# Binder edits against the carboxysome shell protein CcmK4, variant by variant

The target is CcmK4, a carboxysome shell protein from bacteria.

Target sequence: MSQQAIGSLETKGFPPILAAADAMVKAGRITIVSYMRAGSARFAVNIRGDVSEVKTAMDAGIEAAKNTPGGTLETWVIIPRPHENVEAVFPIGFGPEVEQYRLSAEGTGSGRR

Starting binder, the first incumbent: SNQEIIIIMIIREMREYYKNGKNSPRTRRHDLSVLRKMEKSTNYDDEVKEEIREAIRFFEERQ

Folding the sequences together gives this model.
């Protein structure tokens, strides 16, 4: 069982979180493991992958969020070797509210429009 | 792809947030700006590109 790095990035406003997600998926081989709404127009994207890919993706996401008006970069963290306790509480998966968007996106290629 | 799914999910949440009256006119302008920048990208699959175009139309129609 390999231990993967964790990255987390939180913004206020949709423009910076969308720009950050776009930049992260372009910059590194990472998996976005959760997207969540924290209320008060605060949004977080959480990623996992090899430590070098997570660092590269997070650097790109941070820069994109900083350079995108319509909100603010609130916080970010990179955990290269997350401890078991961090893994247990780290948000992983897509909650019911966003799961519907995931299933719809996956089903687009199988069904008629 | 998983990357495409995440982008679509964020865009759909963005539209739902607007429908619920959580946006201001100032926020809408910036929502459009980021979507238009992404539309110019050529690295997304056609399905993601269409989702971006749909979102741009959605916000333009609502001023």
């Amino acid at each position: 069982m390999s231990q993967q790095a964790i990255g987390s990035l939180e913004t206020k406003g949709f423009p910076p979180i969308l720009a950050a997600a776009d930049a992260m998926v372009k910059a590194g081989r990472i998996t976005i493991v959760s997207y969540m709404r924290a209320g008060s127009a605060r949004f977080a994207v959480n990623i996992r992958g090899d430590v070098s890919e997570v660092k590269t993706a997070m650097d790109a996401g941070i820069e994109a969020a900083k350079n995108t008006p319509g909100g603010t970069l609130e916080t970010w963290v990179i955990i290269p070797r997350p401890h078991e306790n961090v893994e247990a509480v780290f948000p992983i998966g897509f909650g019911p509210e966003v799961e519907q968007y995931r299933l719809s996106a996956e089903g687009t290629g199988s069904g008629r429009r | 792809s998983n990357q495409e799914i995440i982008i679509i999910m964020i865009i759909r949440e963005m539209r739902e947030y607007y429908k619920n009256g959580k946006n201001s006119p100032r926020t809408r302008r910036h929502d459009l700006s980021v979507l238009r920048k992404m539309e110019k990208s050529t690295n997304y699959d056609d399905e993601v590109k269409e989702e971006i175009r749909e979102a741009i139309r959605f916000f333009e129609e609502r001023q």

Structures and outcomes here are all computed: each verdict is a predicted shift in binding, and nothing was measured.

## 1. p.Ile8Met + p.Met38Arg

Ile8 sits on the binder's helix 1 and packed against the target's Ala105. Met38, on helix 2, covered the target's Leu18 and Asp22. Here is the call for the pair: predicted binding is sharply down, so the incumbent stayed. The model could not settle on a pose, which leaves no new contacts to read. An arginine could in principle pair with Asp22, but its charge probably sits poorly against Leu18. The two edits were not separated.

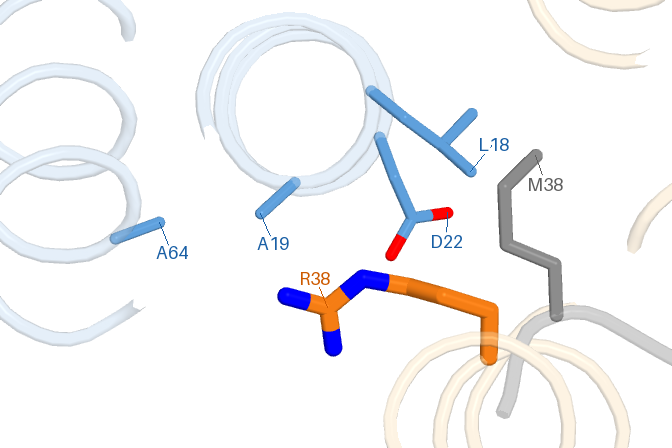
Close-up of p.Met38Arg, with the old side chain in gray, the new one in orange and the target's Leu18, Ala19, Asp22 and Ala64 in blue. Throughout, dashed lines are the polar contacts of just the one model drawn; the text follows the consensus of the predictions, so the two can differ.

## 2. p.Leu35Phe

Leu35 is on helix 2 of the binder, where it only grazed the target's Leu18. The model says p.Leu35Phe greatly weakens the interface with the target, and the incumbent was kept. No trustworthy placement came out, so the contacts cannot explain the drop. One inference is that the bulkier aromatic ring does not fit where leucine did.

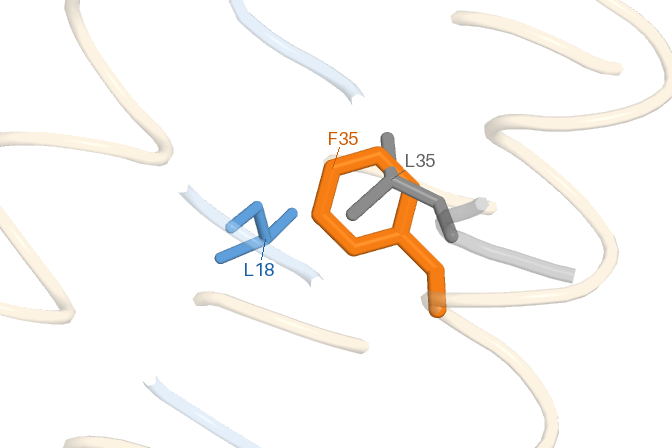
Close-up of p.Leu35Phe beside the target's Leu18.

## 3. p.Met38Lys + p.Ser41Glu + p.Tyr44Ala

Met38 again covered the target's Leu18 and Asp22. In the loop that follows helix 2, Ser41 hydrogen-bonded to the target's Lys26, while Tyr44 hydrogen-bonded to Asp22 and packed on both Asp22 and Lys26. Once all three edits were introduced, the binder became a much weaker one by prediction, and the incumbent held its place. The binding pose was again unresolved. On paper, Lys38 and Glu41 offer opposite charges to Asp22 and Lys26. Alanine, however, cannot replace tyrosine's ring or hydroxyl, which may have contributed.

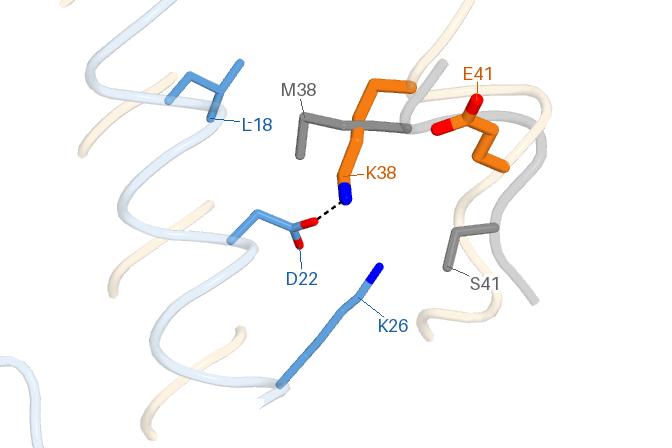
Close-up of p.Met38Lys and p.Ser41Glu with the target's Leu18, Asp22 and Lys26.

## 4. p.Glu16Phe + p.His30Thr

Glu16, on helix 1, packed on the target's Tyr101. His30, on helix 2, lay against the target's Pro15, Pro69 and Gly70. For this pair, the model expected binding to hold, and the incumbent was not replaced. Phe16 still packed on Tyr101, and Thr30 kept Pro69 and Gly70 but let go of Pro15. Val34 picked up the target's Thr68, while Ile5, Met9 and Arg12 each lost a contact. The likely reading is that these small gains and losses roughly cancelled.

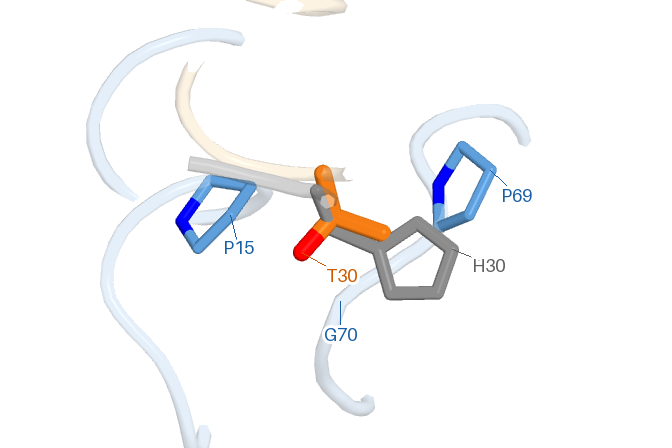
Close-up of p.His30Thr with the target's Pro15, Pro69 and Gly70.

## 5. p.Ile6Leu + p.Ile7Met + p.Met14Val

All three positions are on helix 1. Ile6 packed on the target's Ile32 and Phe94, Ile7 on Ala21, and Met14 on Phe14 and Leu18. Together, the edits were predicted to weaken binding to the target by a wide margin, so the incumbent went unchanged. The model gave no reliable pose. Every replacement is still apolar, so lost greasiness is not the explanation; altered side-chain shape might be, but the variant cannot say at which position.

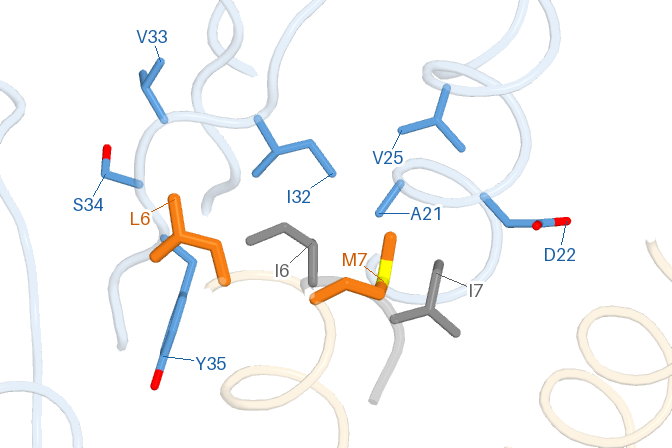
Close-up of p.Ile6Leu and p.Ile7Met with the target's Ala21, Asp22, Val25, Ile32, Val33, Ser34 and Tyr35.

## 6. p.Tyr44Phe

This edit removes one hydroxyl from the binder's loop. Tyr44 hydrogen-bonded to the target's Asp22 and packed on Asp22 and Lys26. Here is the call for p.Tyr44Phe: predicted binding is far down, and the incumbent remained. The complex could not be placed with confidence. Since phenylalanine keeps the ring but cannot make tyrosine's side-chain hydrogen bond, losing the bond to Asp22 is the natural suspect.

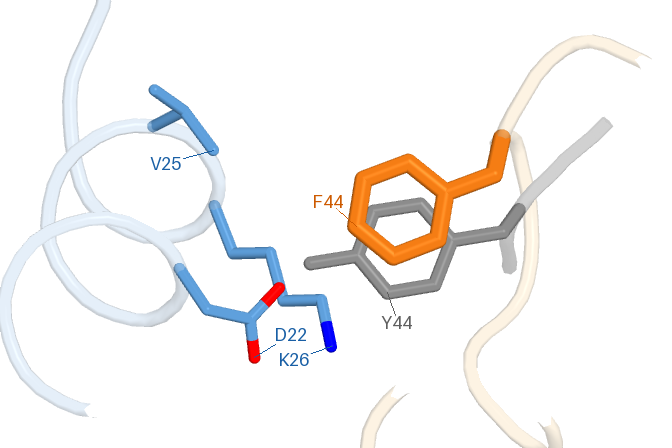
Close-up of p.Tyr44Phe with the target's Asp22, Val25 and Lys26.

## 7. p.Met14Glu + p.Tyr17Phe

Both residues are on helix 1. Met14 packed on the target's Phe14 and Leu18. Tyr17 packed on Phe14, Arg37 and Ala41, and its side chain hydrogen-bonded to the backbone of Ala41. The model says this pair weakens the interface with the target, a plain loss that left the incumbent in place. Glu14 formed a salt bridge with the target's Arg37 and stayed on Phe14, but lost Leu18. Phe17 kept only Arg37. The new salt bridge probably did not repay the lost packing and hydrogen bond, though the two edits cannot be told apart.

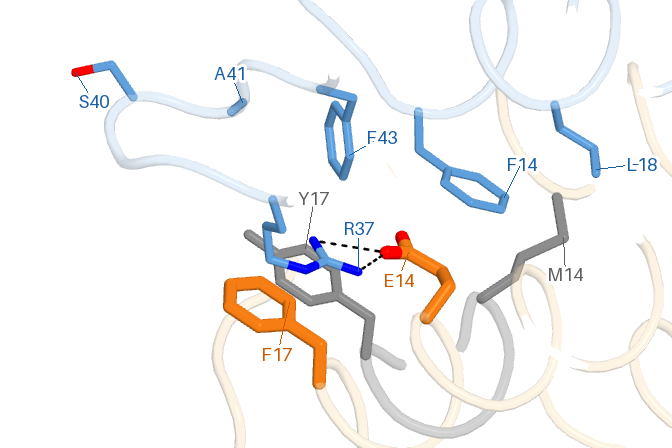
Close-up of p.Tyr17Phe and p.Met14Glu with the target's Phe14, Leu18, Arg37, Ser40, Ala41 and Phe43.

## 8. p.Ile10Phe

Ile10, on helix 1, packed on the target's Leu18 and Tyr35. Once p.Ile10Phe was introduced, the binder became a far weaker one in the model's estimate, and the incumbent was retained. There was no dependable pose to inspect. Phenylalanine is just as apolar, so its larger, flat ring is the likelier problem.

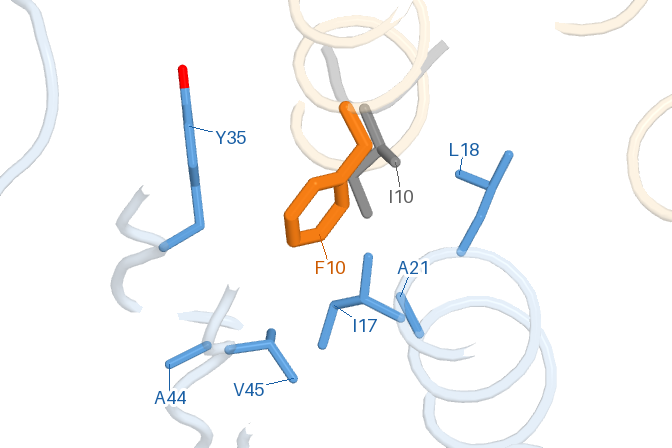
Close-up of p.Ile10Phe with the target's Ile17, Leu18, Ala21, Tyr35, Ala44 and Val45.

## 9. p.Met14Leu

Here position 14 changed alone, with Met14 still packed on the target's Phe14 and Leu18. For p.Met14Leu, the model expected binding to fall a long way, so the incumbent stood. No pose was firm enough to interpret. Leucine is apolar and similar in size to methionine, so the contacts offer no clear reason. Its branched shape is one possibility.

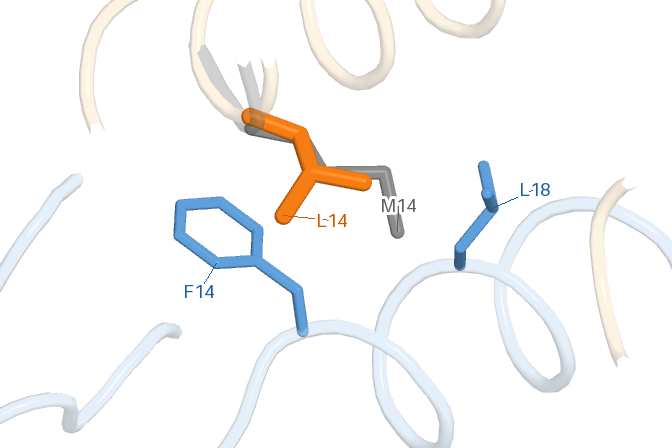
Close-up of p.Met14Leu, laid onto the earlier design's pose, with the target's Phe14 and Leu18.

## 10. p.Glu13Asp + p.Arg26Glu + p.His30Gly

Glu13, on helix 1, packed on the target's Phe14 and Tyr35. Arg26, on helix 2, had no steady target contact, and His30 packed on Pro15, Pro69 and Gly70. This trio was predicted to strengthen binding to the target, and it became the new incumbent. Asp13 hydrogen-bonded to the target's Tyr35, formed a salt bridge with Arg37 and packed on Tyr35, Val98 and Tyr101. Glu26 and Gly30 made only light contact. Thr27 gained Pro15 and Leu35 gained Leu18, while Tyr17 lost its contacts with Ala41. Asp13's polar pairing is the most visible gain, but the edits were not isolated.

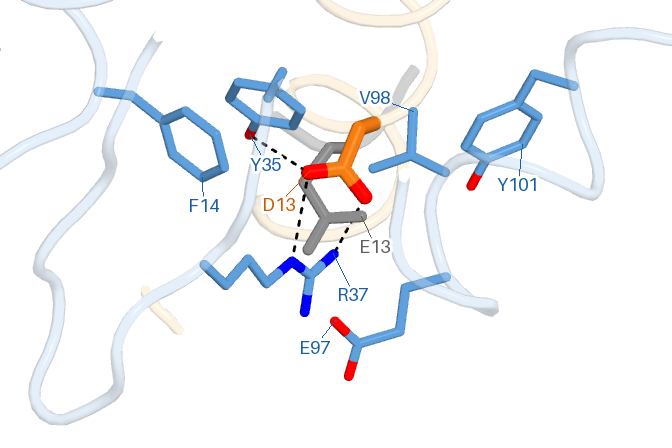
Close-up of p.Glu13Asp with the target's Phe14, Tyr35, Arg37, Glu97, Val98 and Tyr101.

## 11. p.Ile6Glu + p.Asp13Leu + p.Glu26Asn

Ile6 packed on the target's Ile32 and Phe94. Asp13 held its hydrogen bond to Tyr35 and salt bridge to Arg37, and Glu26 just brushed Gly70. Here is the call for the three: predicted binding is steeply down, and the incumbent from variant 10 stayed. The model offered no credible pose. Glu6 puts a charge in an apolar spot, and Leu13 cannot pair with Arg37; either could plausibly hurt.

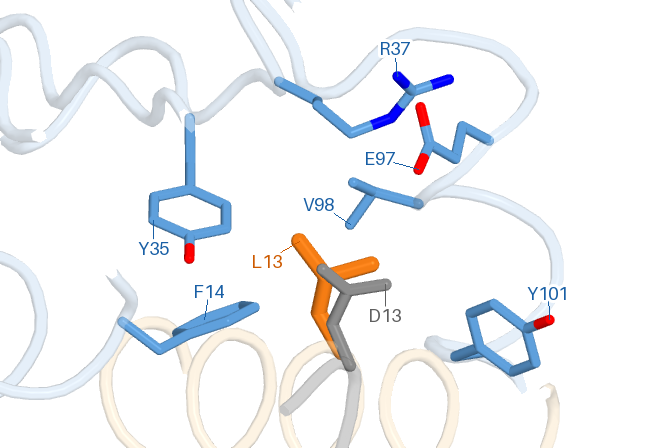
Close-up of p.Asp13Leu with the target's Phe14, Tyr35, Arg37, Glu97, Val98 and Tyr101.

## 12. p.Ile8Phe + p.Glu47Asp

In this incumbent Ile8 made only slight contact with the target's Ala105, and Glu47, on helix 3, had no steady contact. The model says the pair leaves the interface with the target about as strong as before, so the incumbent was kept. Phe8 packed on Ser104 and Ala105, and Asp47 reached Gly109 lightly, but Asn43 lost Lys26. The extra contacts seem to lie at a spot that adds little.

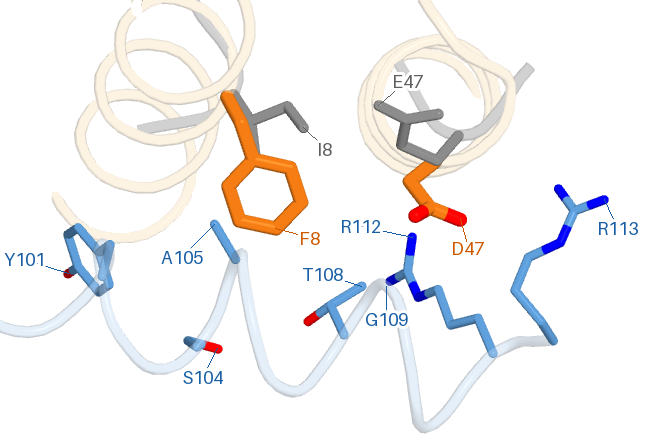
Close-up of p.Glu47Asp and p.Ile8Phe with the target's Tyr101, Ser104, Ala105, Thr108, Gly109, Arg112 and Arg113.

## 13. p.Asp13Thr + p.Met14Ala + p.Leu35Phe

Asp13 still bridged to the target's Arg37 and hydrogen-bonded to Tyr35. Met14 packed on Phe14 and Leu18, and Leu35 on Leu18. Once these edits were introduced together, the binder became a much weaker one by prediction, and the incumbent was untouched. Its pose was too uncertain to use. Threonine has no charge to offer Arg37, which may be part of the story, but three changes at once hide their separate effects.

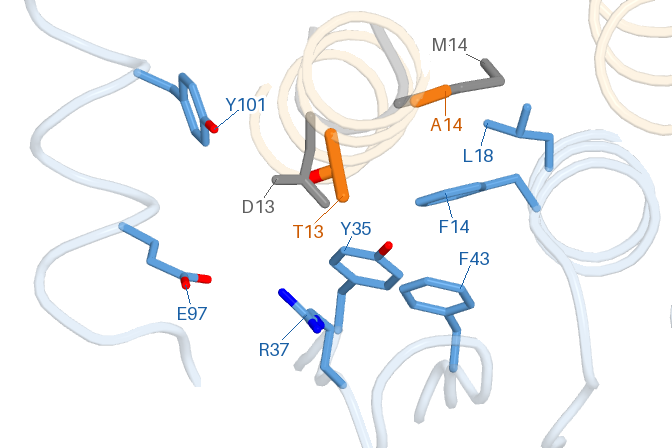
Close-up of p.Asp13Thr and p.Met14Ala with the target's Phe14, Leu18, Tyr35, Arg37, Phe43, Glu97 and Tyr101.

## 14. p.Asn2Met

Asn2, near the start of helix 1, had no steady target contact. For p.Asn2Met, the model expected binding to fall, a plain loss, and the incumbent stayed. Met2 lightly touched the target's Ile32 and Phe94, and Ile6, Ile10 and Asp13 each gained a contact. Meanwhile, Asn43 and Tyr44 both came off Lys26. That loss may matter, but the contacts do not fully account for the result.

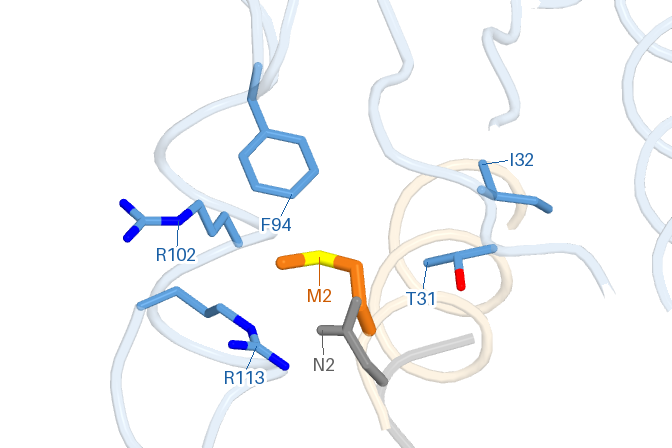
Close-up of p.Asn2Met with the target's Thr31, Ile32, Phe94, Arg102 and Arg113.

## 15. p.Asn2Gly + p.Met38Tyr

Asn2 was still without a steady contact, and Met38 packed on the target's Leu18 and Asp22. The pair was predicted to weaken binding to the target, so the incumbent held. Gly2 touched nothing steadily. Tyr38 kept Leu18 and Asp22 and added Ala19, and Ile7 and Ile10 gained contacts too. Against that, Met14 lost Leu18, Thr27 lost Pro15 and Val34 lost Ala19. The bulkier tyrosine may have disturbed its neighbours.

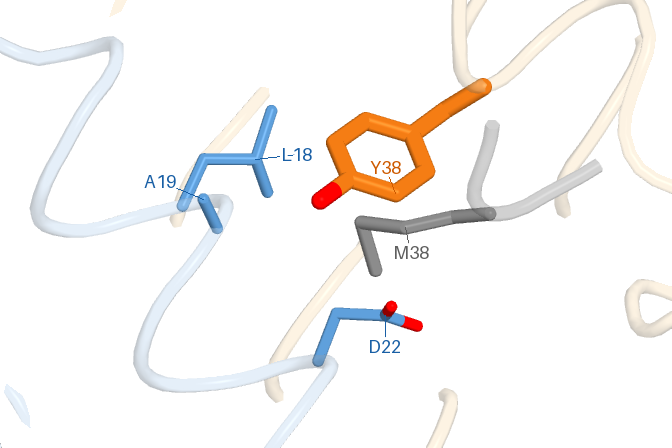
Close-up of p.Met38Tyr with the target's Leu18, Ala19 and Asp22.

## 16. p.Arg12Tyr + p.Met14Lys + p.Gly30Pro

Arg12, on helix 1, packed on the target's Tyr101. Met14 packed on Phe14 and Leu18, and Gly30 lightly touched Pro15 and Pro69. Here is the call: predicted binding is heavily down, with no change of incumbent. Tyr12 packed on Tyr35, Phe43, Val98 and Tyr101, but Lys14 and Pro30 had no steady contact, and the whole pose differed. A charged lysine probably suits the apolar patch around Phe14 and Leu18 poorly, though the changed pose blurs any assignment.

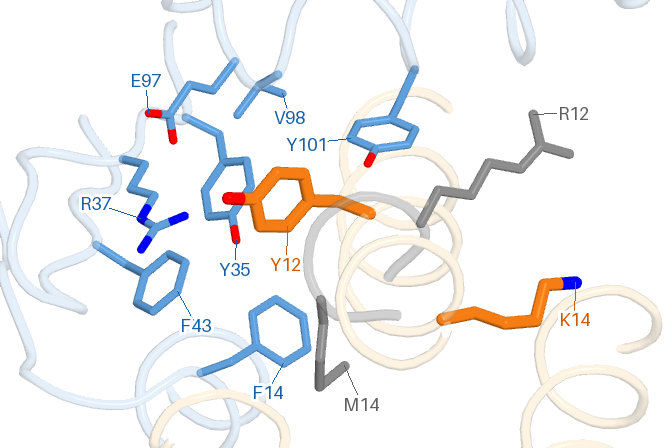
Close-up of p.Arg12Tyr and p.Met14Lys with the target's Phe14, Tyr35, Arg37, Phe43, Glu97, Val98 and Tyr101.

## 17. p.Gln3Ser + p.Asp31Leu

Gln3, on helix 1, packed on the target's Val25 and Thr31, and its side chain hydrogen-bonded to the backbone of Ile32. Asp31, on helix 2, packed on Pro15. The model says this pair strengthens the interface with the target, and it became the new incumbent. Ser3 kept the hydrogen bond and packed on Ile32; Leu31 packed on Phe14 as well as Pro15. The pose shifted, and Asn2 gained a hydrogen bond to the backbone of Ile32. An apolar leucine plausibly suits Phe14 and Pro15 better than a charged aspartate, but the two edits share the credit.

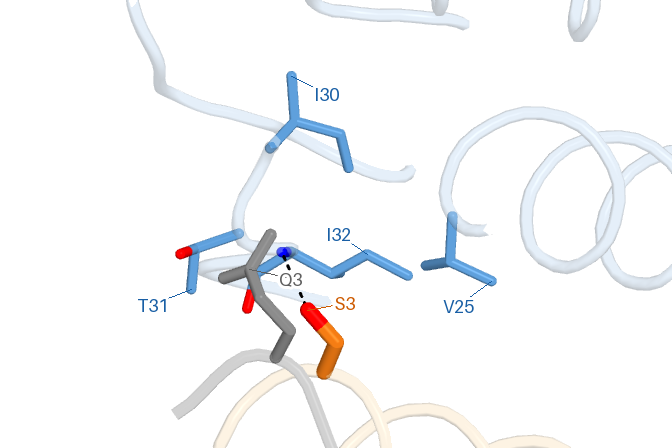
Close-up of p.Gln3Ser with the target's Val25, Ile30, Thr31 and Ile32.

## 18. p.Met38Tyr

Now tyrosine was tried alone at position 38, where Met38 packed on the target's Leu18 and Asp22. Once p.Met38Tyr was introduced, the binder became a far weaker one by prediction, and the incumbent from variant 17 remained. Tyr38 held the same two residues. Elsewhere, Asn2 and Ser3 both lost their hydrogen bonds to the backbone of Ile32, though Ser3, Ile6 and Ile7 picked up some apolar packing. The larger side chain may have nudged the binder out of register with Ile32.

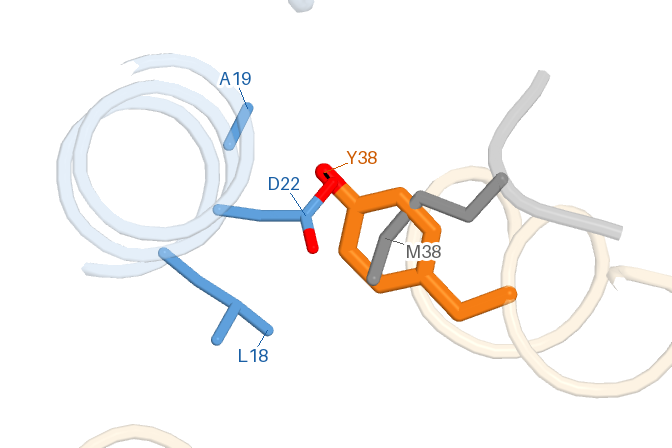
Close-up of p.Met38Tyr with the target's Leu18, Ala19 and Asp22.

## 19. p.Met14Ala

Met14 packed on the target's Phe14 and Leu18, and this time alanine was the only edit. For p.Met14Ala, the model expected binding to rise, and the variant became the incumbent. Ala14 kept Phe14 and gave up Leu18. Ile6 and Met9 gained the target's Tyr35, and Ile7 gained Ala21. The smaller side chain may have let neighbouring residues pack more closely.

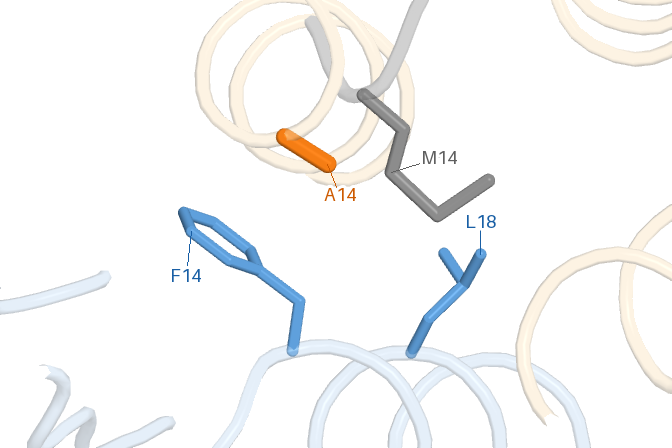
Close-up of p.Met14Ala with the target's Phe14 and Leu18.

## Where it ended up

The last incumbent is the overall best, predicted to be far better than the start. It carries p.Gln3Ser, p.Glu13Asp, p.Met14Ala, p.Arg26Glu, p.His30Gly and p.Asp31Leu.

Final binder sequence: SNSEIIIIMIIRDAREYYKNGKNSPETRRGLLSVLRKMEKSTNYDDEVKEEIREAIRFFEERQ

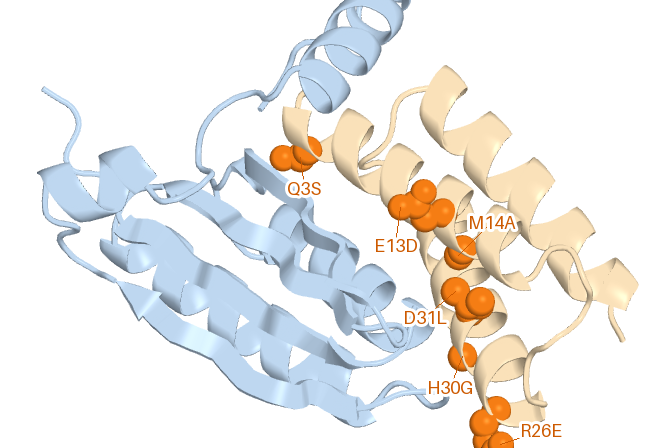
The whole final complex, with the target in pale blue, the binder in pale orange and the side chains that differ from the start as orange spheres.

## What this target wants from a binder

The predictions favor an apolar face on helix 1. Ile6, Ile7, Met9, Ile10 and Ile11 cover the target's Leu18, Ala21, Ile32 and Tyr35, among others. Isoleucine at 10 beat phenylalanine in a clean comparison. At the start of that helix, small polar side chains at 2 and 3 can hydrogen-bond to the backbone of Ile32, and methionine at 2 was predicted to be worse.

Position 13 seems to want an acid short enough to reach both Tyr35 and Arg37. Aspartate arrived with other edits, however, and its leucine and threonine replacements were also tested in company. Position 14 depends on its surroundings: alanine alone helped the later design, leucine alone hurt the starting one, and the charged replacements came only in losing combinations.

On helix 2, the predictions favor leucine at 35 over phenylalanine, and methionine at 38 over tyrosine. Arginine and lysine at 38 also fared badly, though never alone. Leucine at 31 looks suited to Phe14 and Pro15, with the credit shared with Ser3. In the loop, Tyr44 should keep its hydroxyl for Asp22.

What to avoid, then, is extra bulk at 10, 35 and 38, and probably charge facing Leu18. Positions 8, 16, 30 and 47 look more forgiving, since paired edits there left predicted binding about level, so they are poorer places to look for large gains.